Antibody variants against a Eubacteriales helix-turn-helix protein

The target is a DNA-binding helix-turn-helix protein from Eubacteriales: METINERIAWCIKDAGIKKAEFARRLNLSQPFVSELCSGKNNPSDRTIADICREFNISELWLRTGEGEPHIQRDEDEEFLEVMEQIHMSDDDLIKRIIKAYWFMEDDEKAAIRKLIDGFTKK

The starting antibody Fv, numbered sequentially along each chain: VH: EVQLVESGGGLVQPGRSLRLSCTASGFTFSYYFMDWVRQAPGKGLEWVAEIMSEKFNYHTEYAESVKGRFTISRDDSKSIVYLQMNSLRTEDTALYYCTREQQGRWRYSSQVGMGVWGKGTTVTVSS VL: DIQMTQSPSSVSASVGDRVTITCRASQSKYVLVNWYQQKPGKAPKLLIYKDDILQSGVPSRFSGSGSGTDFTLTISSLQPEDFASYFCQQDWDDPSTFGGGTKVEME

Every structure and outcome here reflects a computed view of the interface, not a laboratory measurement.

1. Heavy-chain Val112 rests on target Ile17, light-chain Tyr30 lies against target Ala9, Trp10 and Lys13, and light-chain Pro95 makes no steady contact. How do Val112Ser, Tyr30Phe and Pro95Thr affect the bound state? It is predicted to be destabilised, so the start remains the current lead. No reliable pose emerges, though polar serine may be a poor partner for Ile17.

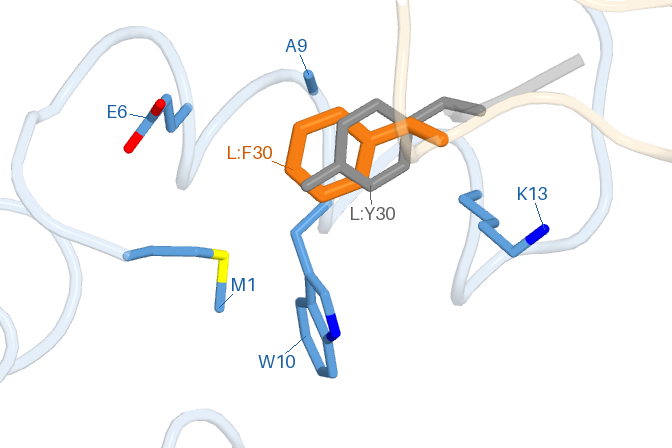
Light-chain Tyr30Phe beside target Ala9, Trp10 and Lys13, with the old side chain gray, the new one orange and target residues blue. Here and below, any dashes link polar atoms that lie close in one sampled model; some don't hold up in repeat predictions, and the text doesn't count them.

2. Near heavy-chain Val112 on target Ile17, light-chain Val31 hydrogen-bonds through its backbone to target Lys13, and light-chain Leu32 covers target Lys13, Gly16 and Ile17. With Val112Tyr, Val31Glu and Leu32Arg, would binding get stronger? No, predicted binding weakens greatly. The new contacts are uncertain, but arginine may repel Lys13, and tyrosine may crowd Ile17.

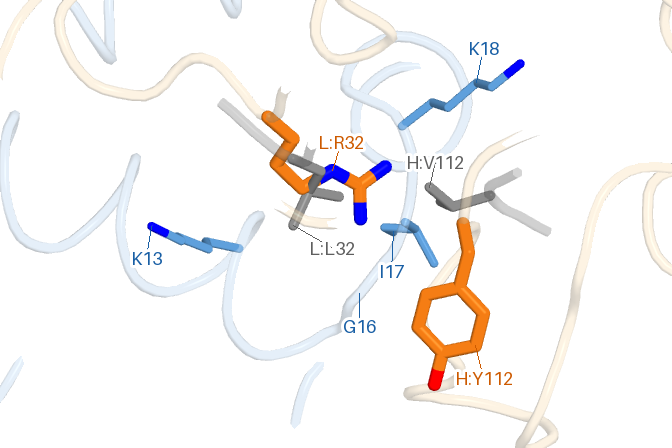
Light-chain Leu32Arg and heavy-chain Val112Tyr with target Lys13, Gly16, Ile17 and Lys18.

3. Heavy-chain Met52 touches target Ala20 and Arg24, and heavy-chain Trp106 touches target Val82. Heavy-chain Tyr108 lies against target Ala15 and Phe55, hydrogen-bonding to Arg25 and Phe55. Would Met52Phe, Trp106Gly and Tyr108Gly strengthen the grip? Yes, the modelled grip tightens, and this becomes the current lead. Phe52 adds target Glu21 to its contacts, the Gly106 backbone bonds to target Gln85, and Gly108 only grazes the surface. Broader aromatic packing or a freer loop could be responsible.

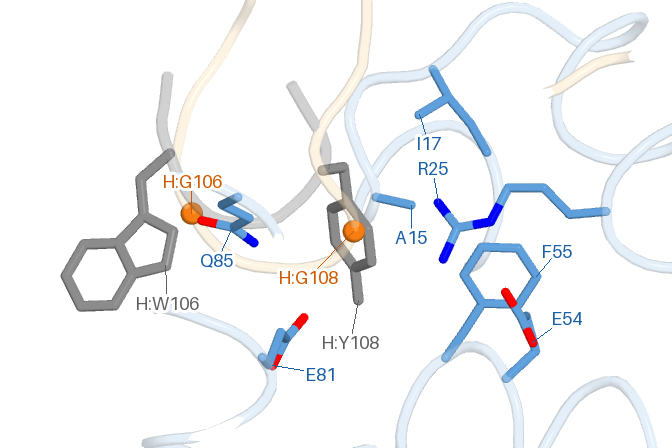
Heavy-chain Tyr108Gly and Trp106Gly with target Ala15, Arg25, Phe55 and Gln85.

4. Heavy-chain Tyr32 brushes target Asp90, heavy-chain Val112 now touches target Ile17 and Lys18, and light-chain Asp51 forms a salt bridge with target Lys13. Do Tyr32Thr, Val112Ile and Asp51Gly raise binding? No, they lower predicted binding. Ile112 keeps valine's contacts, but Thr32 and Gly51 have no steady partner, and light-chain Val31 loses its bond to Lys13. A looser hold on that lysine is a plausible cause.

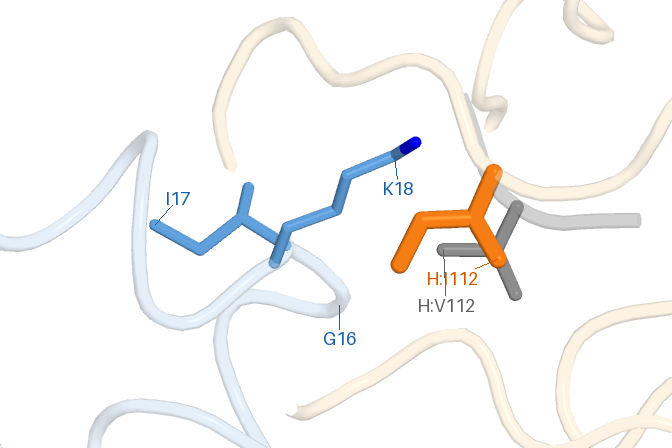
Heavy-chain Val112Ile with target Gly16, Ile17 and Lys18.

5. Heavy-chain Glu50 pairs with target Lys18, while light-chain Val31 bonds to target Lys13 and light-chain Asp94 touches target Gln30. Is the binder worse than the current lead after Glu50Lys, Val31Ile and Asp94Leu? Yes, it is predicted to bind far worse. Its placement is unresolved, but turning a salt bridge into repulsion at Lys18 probably contributes.

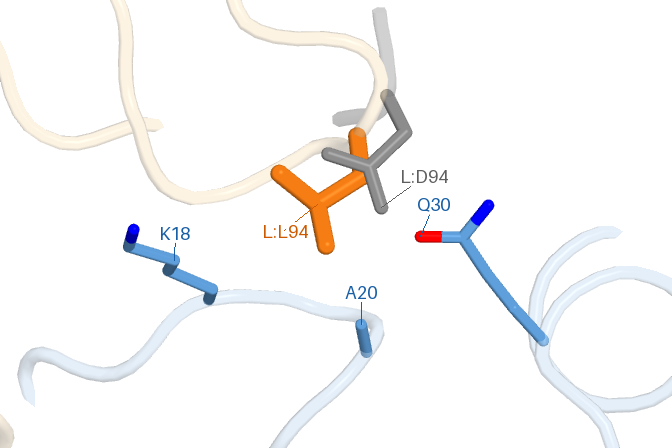
Light-chain Asp94Leu, overlaid on the earlier pose, with target Lys18, Ala20 and Gln30.

6. Heavy-chain Phe33 grazes target Glu21, and light-chain Lys50 touches target Gly16. Light-chain Trp92 lies against target Ile12 and Lys19, sharing a backbone hydrogen bond with the latter. What do Phe33Asp, Lys50Thr and Trp92Val do to the bound state? It is strongly destabilised in the prediction, with no dependable pose. Valine probably cannot fill tryptophan's space, and aspartate may repel Glu21.

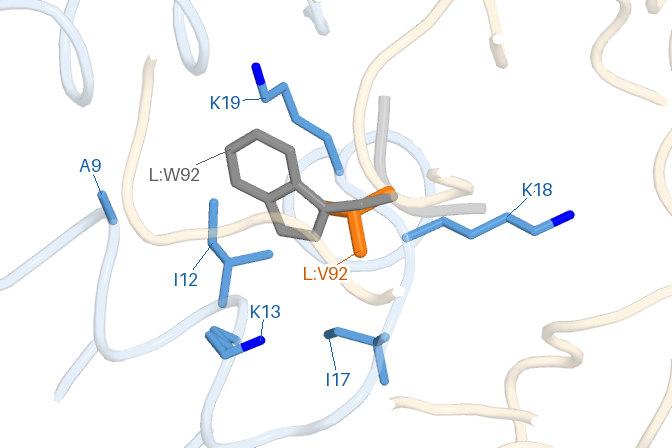
Light-chain Trp92Val with target Ile12, Lys18 and Lys19.

7. Heavy-chain Asp35 skims target Lys18, heavy-chain Gly108 skims target residues including Arg25 and Glu81, and light-chain Asp93 forms a salt bridge with target Lys19. Would a binder carrying Asp35Trp, Gly108Arg and Asp93Trp bind more strongly? No, it is expected to bind much more weakly. With no trustworthy pose, one can only suspect that bulky rings fit poorly where acids faced these lysines.

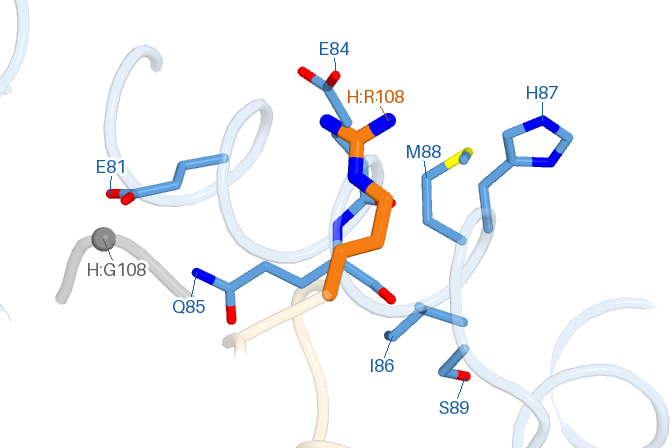
Heavy-chain Gly108Arg, overlaid on the earlier pose, with target Glu81, Glu84 and Gln85.

8. Heavy-chain Gly108 makes only glancing contacts, heavy-chain Val112 rests on target Ile17 and Lys18, and light-chain Tyr30 covers target Ala9, Trp10 and Lys13. Would Gly108Tyr, Val112Pro and Tyr30Leu tighten the grip? No, the computed grip weakens. Leu30 keeps the same partners, but Tyr108 finds no steady one and Pro112 hardly reaches the target. Heavy-chain Ser110 and light-chain Leu32 also leave Ile17, suggesting that proline distorts the local packing.

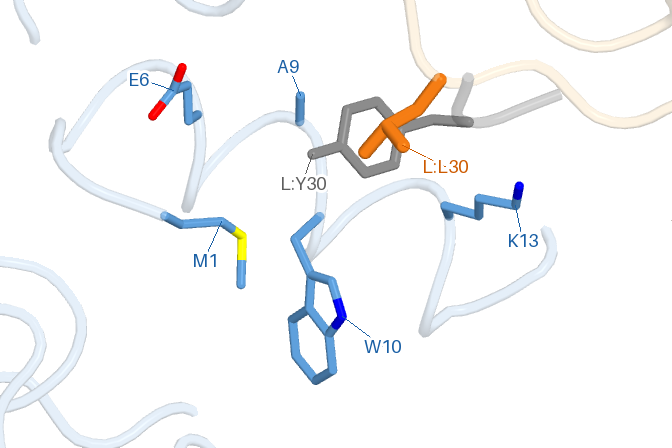
Light-chain Tyr30Leu with target Ala9, Trp10 and Lys13.

9. Heavy-chain Gly106 bonds to target Gln85, while heavy-chain Gly108 and Ser109 brush the target around Ile17 and Arg25. Do Gly106Leu, Gly108Glu and Ser109Thr raise binding? No, predicted binding is about flat, and the current lead stays. Leu106 rests on Gln85, Thr109 grazes target Glu21, and Glu108 meets Arg25 but approaches the like-charged target Glu54. Gains and costs may cancel.

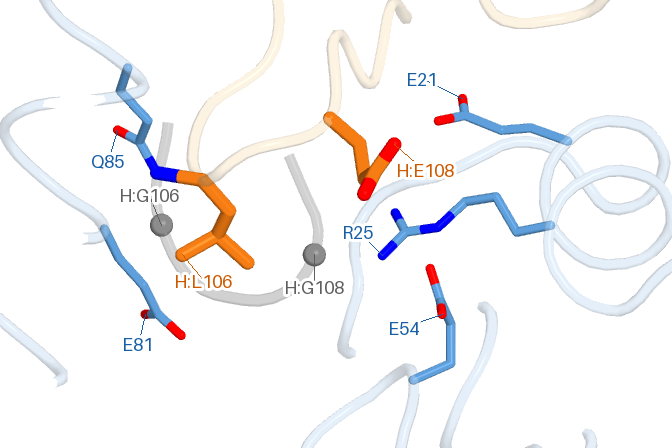
Heavy-chain Gly108Glu and Gly106Leu with target Arg25, Glu54 and Gln85, the earlier binder overlaid on the new pose.

10. Heavy-chain Tyr31 and Arg107 touch target Met88 and His70 respectively, and light-chain Val31 bonds to target Lys13. Do heavy-chain Tyr31Val and Arg107His with light-chain Val31Asp make a worse binder? Yes, far worse by prediction. Asp31 gains a salt bridge to Lys13, but the pose shifts. Val31, His107 and heavy-chain Val112 lose their packing, and light-chain Tyr30 leaves target Trp10. These losses apparently outweigh the new charge pair.

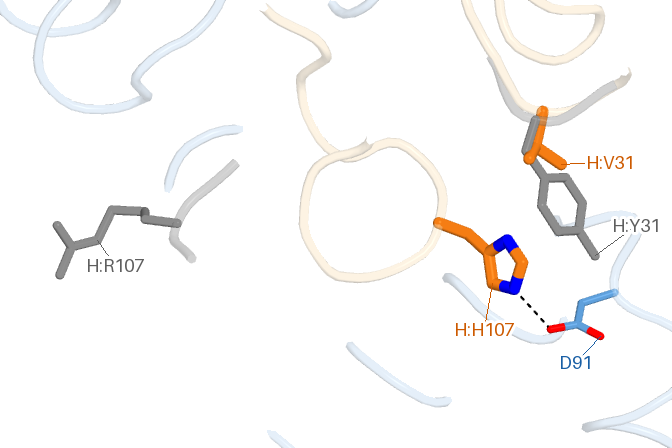
Heavy-chain Arg107His and Tyr31Val with target Asp91, the earlier binder overlaid on the new pose.

11. Heavy-chain Thr28 grazes target Asp90, while heavy-chain Val112 and light-chain Leu32 share the patch around target Ile17. How does the bound state respond to Thr28Asn, Val112Tyr and Leu32Pro? It is predicted to be greatly destabilised. No clear arrangement emerges, but proline may bend the light-chain loop while removing leucine's nonpolar cover.

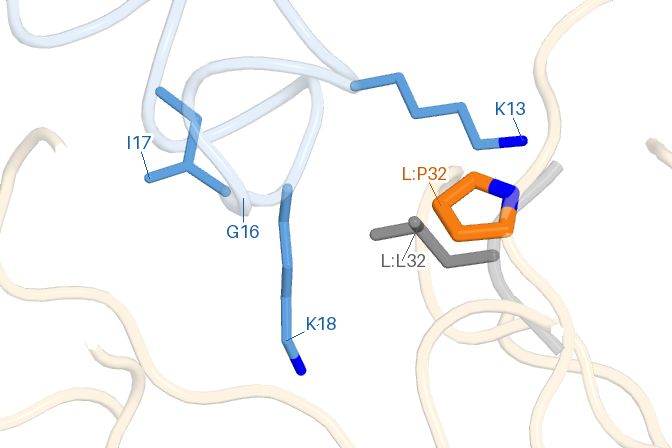
Light-chain Leu32Pro with target Lys13, Gly16 and Ile17.

12. Heavy-chain Tyr31 touches target Met88, heavy-chain Gly108 skims the surface, and light-chain Asp93 pairs with target Lys19. With Tyr31Lys, Gly108Tyr and Asp93Ser, would binding get stronger? Yes, predicted binding strengthens, making this the current lead. Lys31 bonds to the backbone of target His87, despite nearby target Lys95, and Ser93 hydrogen-bonds to Lys19. Tyr108 settles against target Ala15 and Phe55, bonding to the latter's backbone. That packing may help, but design 8 suggests it depends on the surrounding residues.

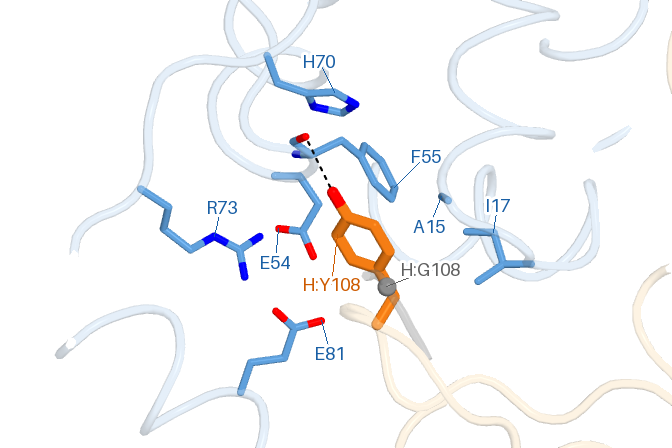
Heavy-chain Gly108Tyr with target Ala15, Phe55 and Arg73.

13. In the heavy chain, Lys55 sits near the like-charged target Arg25, Gln103 grazes target Met88, and Val112 rests on target Ile17. Would Lys55Glu, Gln103Leu and Val112Tyr strengthen the grip? No, the modelled grip weakens. Glu55 scarcely reaches Arg25, and Leu103 has no steady partner. Tyr112 meets target Ile17 and Lys18, but light-chain Leu32 loses Ile17 and heavy-chain Phe52 loses target Glu21 and Arg24. The larger ring may displace its neighbours.

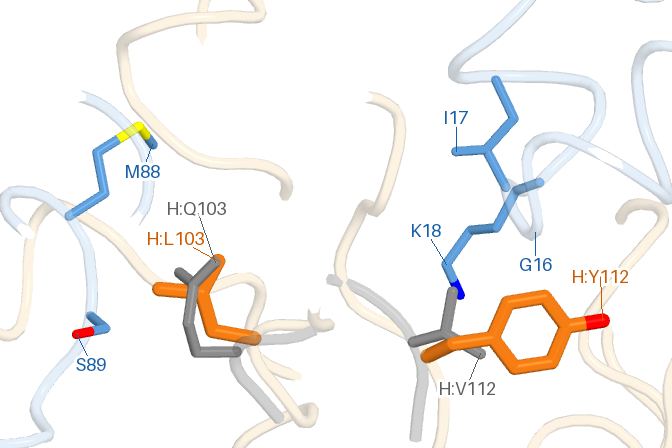
Heavy-chain Val112Tyr and Gln103Leu with target Ile17, Lys18 and Met88.

14. Heavy-chain Phe56 lies against target Glu21, Arg24 and Arg25. Does Phe56Tyr raise binding? It does in the prediction, and this becomes the current lead. The ring keeps its packing and adds a hydrogen bond to Glu21, the likely benefit of this isolated change. Elsewhere, heavy-chain Phe33 settles on Glu21, and heavy-chain Tyr32 moves from target Asp90 to Met88.

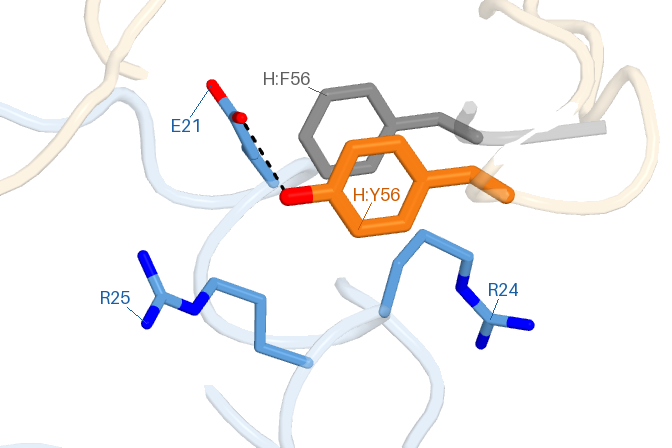
Heavy-chain Phe56Tyr with target Glu21, Arg24 and Arg25.

15. Heavy-chain Lys31 contacts target His87 and Met88, heavy-chain Tyr56 bonds to target Glu21, and light-chain Leu32 covers target Lys13, Gly16 and Ile17. Is the binder worse after Lys31Tyr, Tyr56Trp and Leu32Glu? Yes, predicted binding is far worse. Tyr31 keeps both partners, but Trp56 packs without the hydrogen bond, and Glu32 retains only Lys13. Losing that bond and uncovering Ile17 probably both matter.

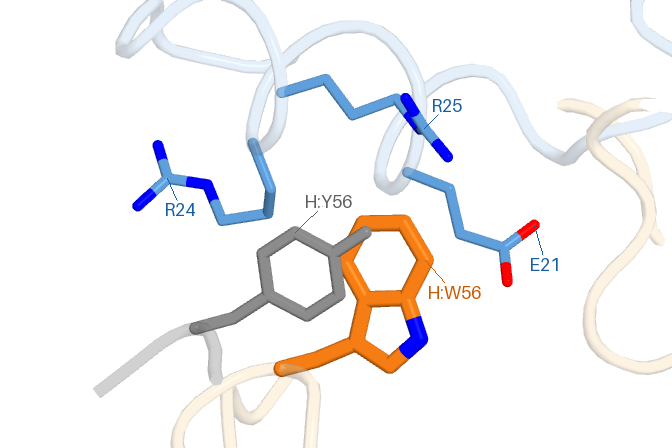
Heavy-chain Tyr56Trp with target Glu21, Arg24 and Arg25.

Design 14 ranks best overall, with predicted binding far better than the start. It carries heavy-chain Tyr31Lys, Met52Phe, Phe56Tyr and Trp106Gly, plus light-chain Asp93Ser: VH: EVQLVESGGGLVQPGRSLRLSCTASGFTFSKYFMDWVRQAPGKGLEWVAEIFSEKYNYHTEYAESVKGRFTISRDDSKSIVYLQMNSLRTEDTALYYCTREQQGRGRYSSQVGMGVWGKGTTVTVSS VL: DIQMTQSPSSVSASVGDRVTITCRASQSKYVLVNWYQQKPGKAPKLLIYKDDILQSGVPSRFSGSGSGTDFTLTISSLQPEDFASYFCQQDWSDPSTFGGGTKVEME

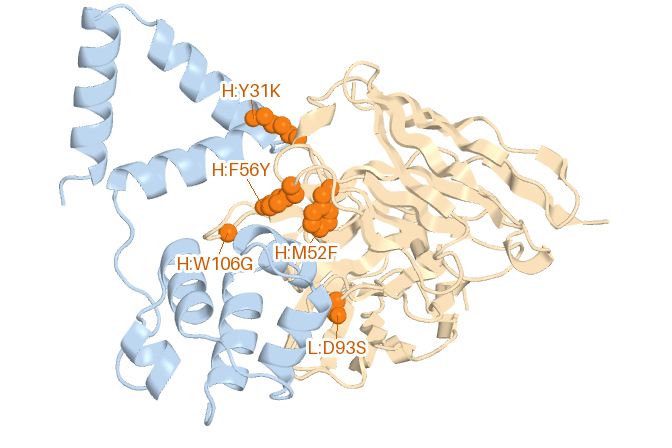
The whole final complex, with the target pale blue, the binder pale orange and side chains differing from the start as orange spheres.

The predictions favor acids facing the target's lysines: heavy-chain Glu50 and Glu101 and light-chain Asp91 at Lys18, and light-chain Asp51 at Lys13. At light-chain 93, a small polar residue can replace the acid.

They also favor aromatic packing: light-chain Tyr30 and Trp92 against target Trp10 and Ile12 respectively, heavy-chain Tyr108 against target Phe55, and heavy-chain Phe52 and Tyr56 around target Glu21 and Arg24. Only Tyr56, with its hydrogen-bonding hydroxyl, is supported by an isolated change.

Near target Ile17, they favor the modest nonpolar side chains of light-chain Leu32 and heavy-chain Val112. Every design replacing either ranks lower, although other changes always come along and Val112 makes no steady contact in the final complex. The changes to avoid appear to be charge, proline or extra bulk at this patch, and positive charge facing target Lys18.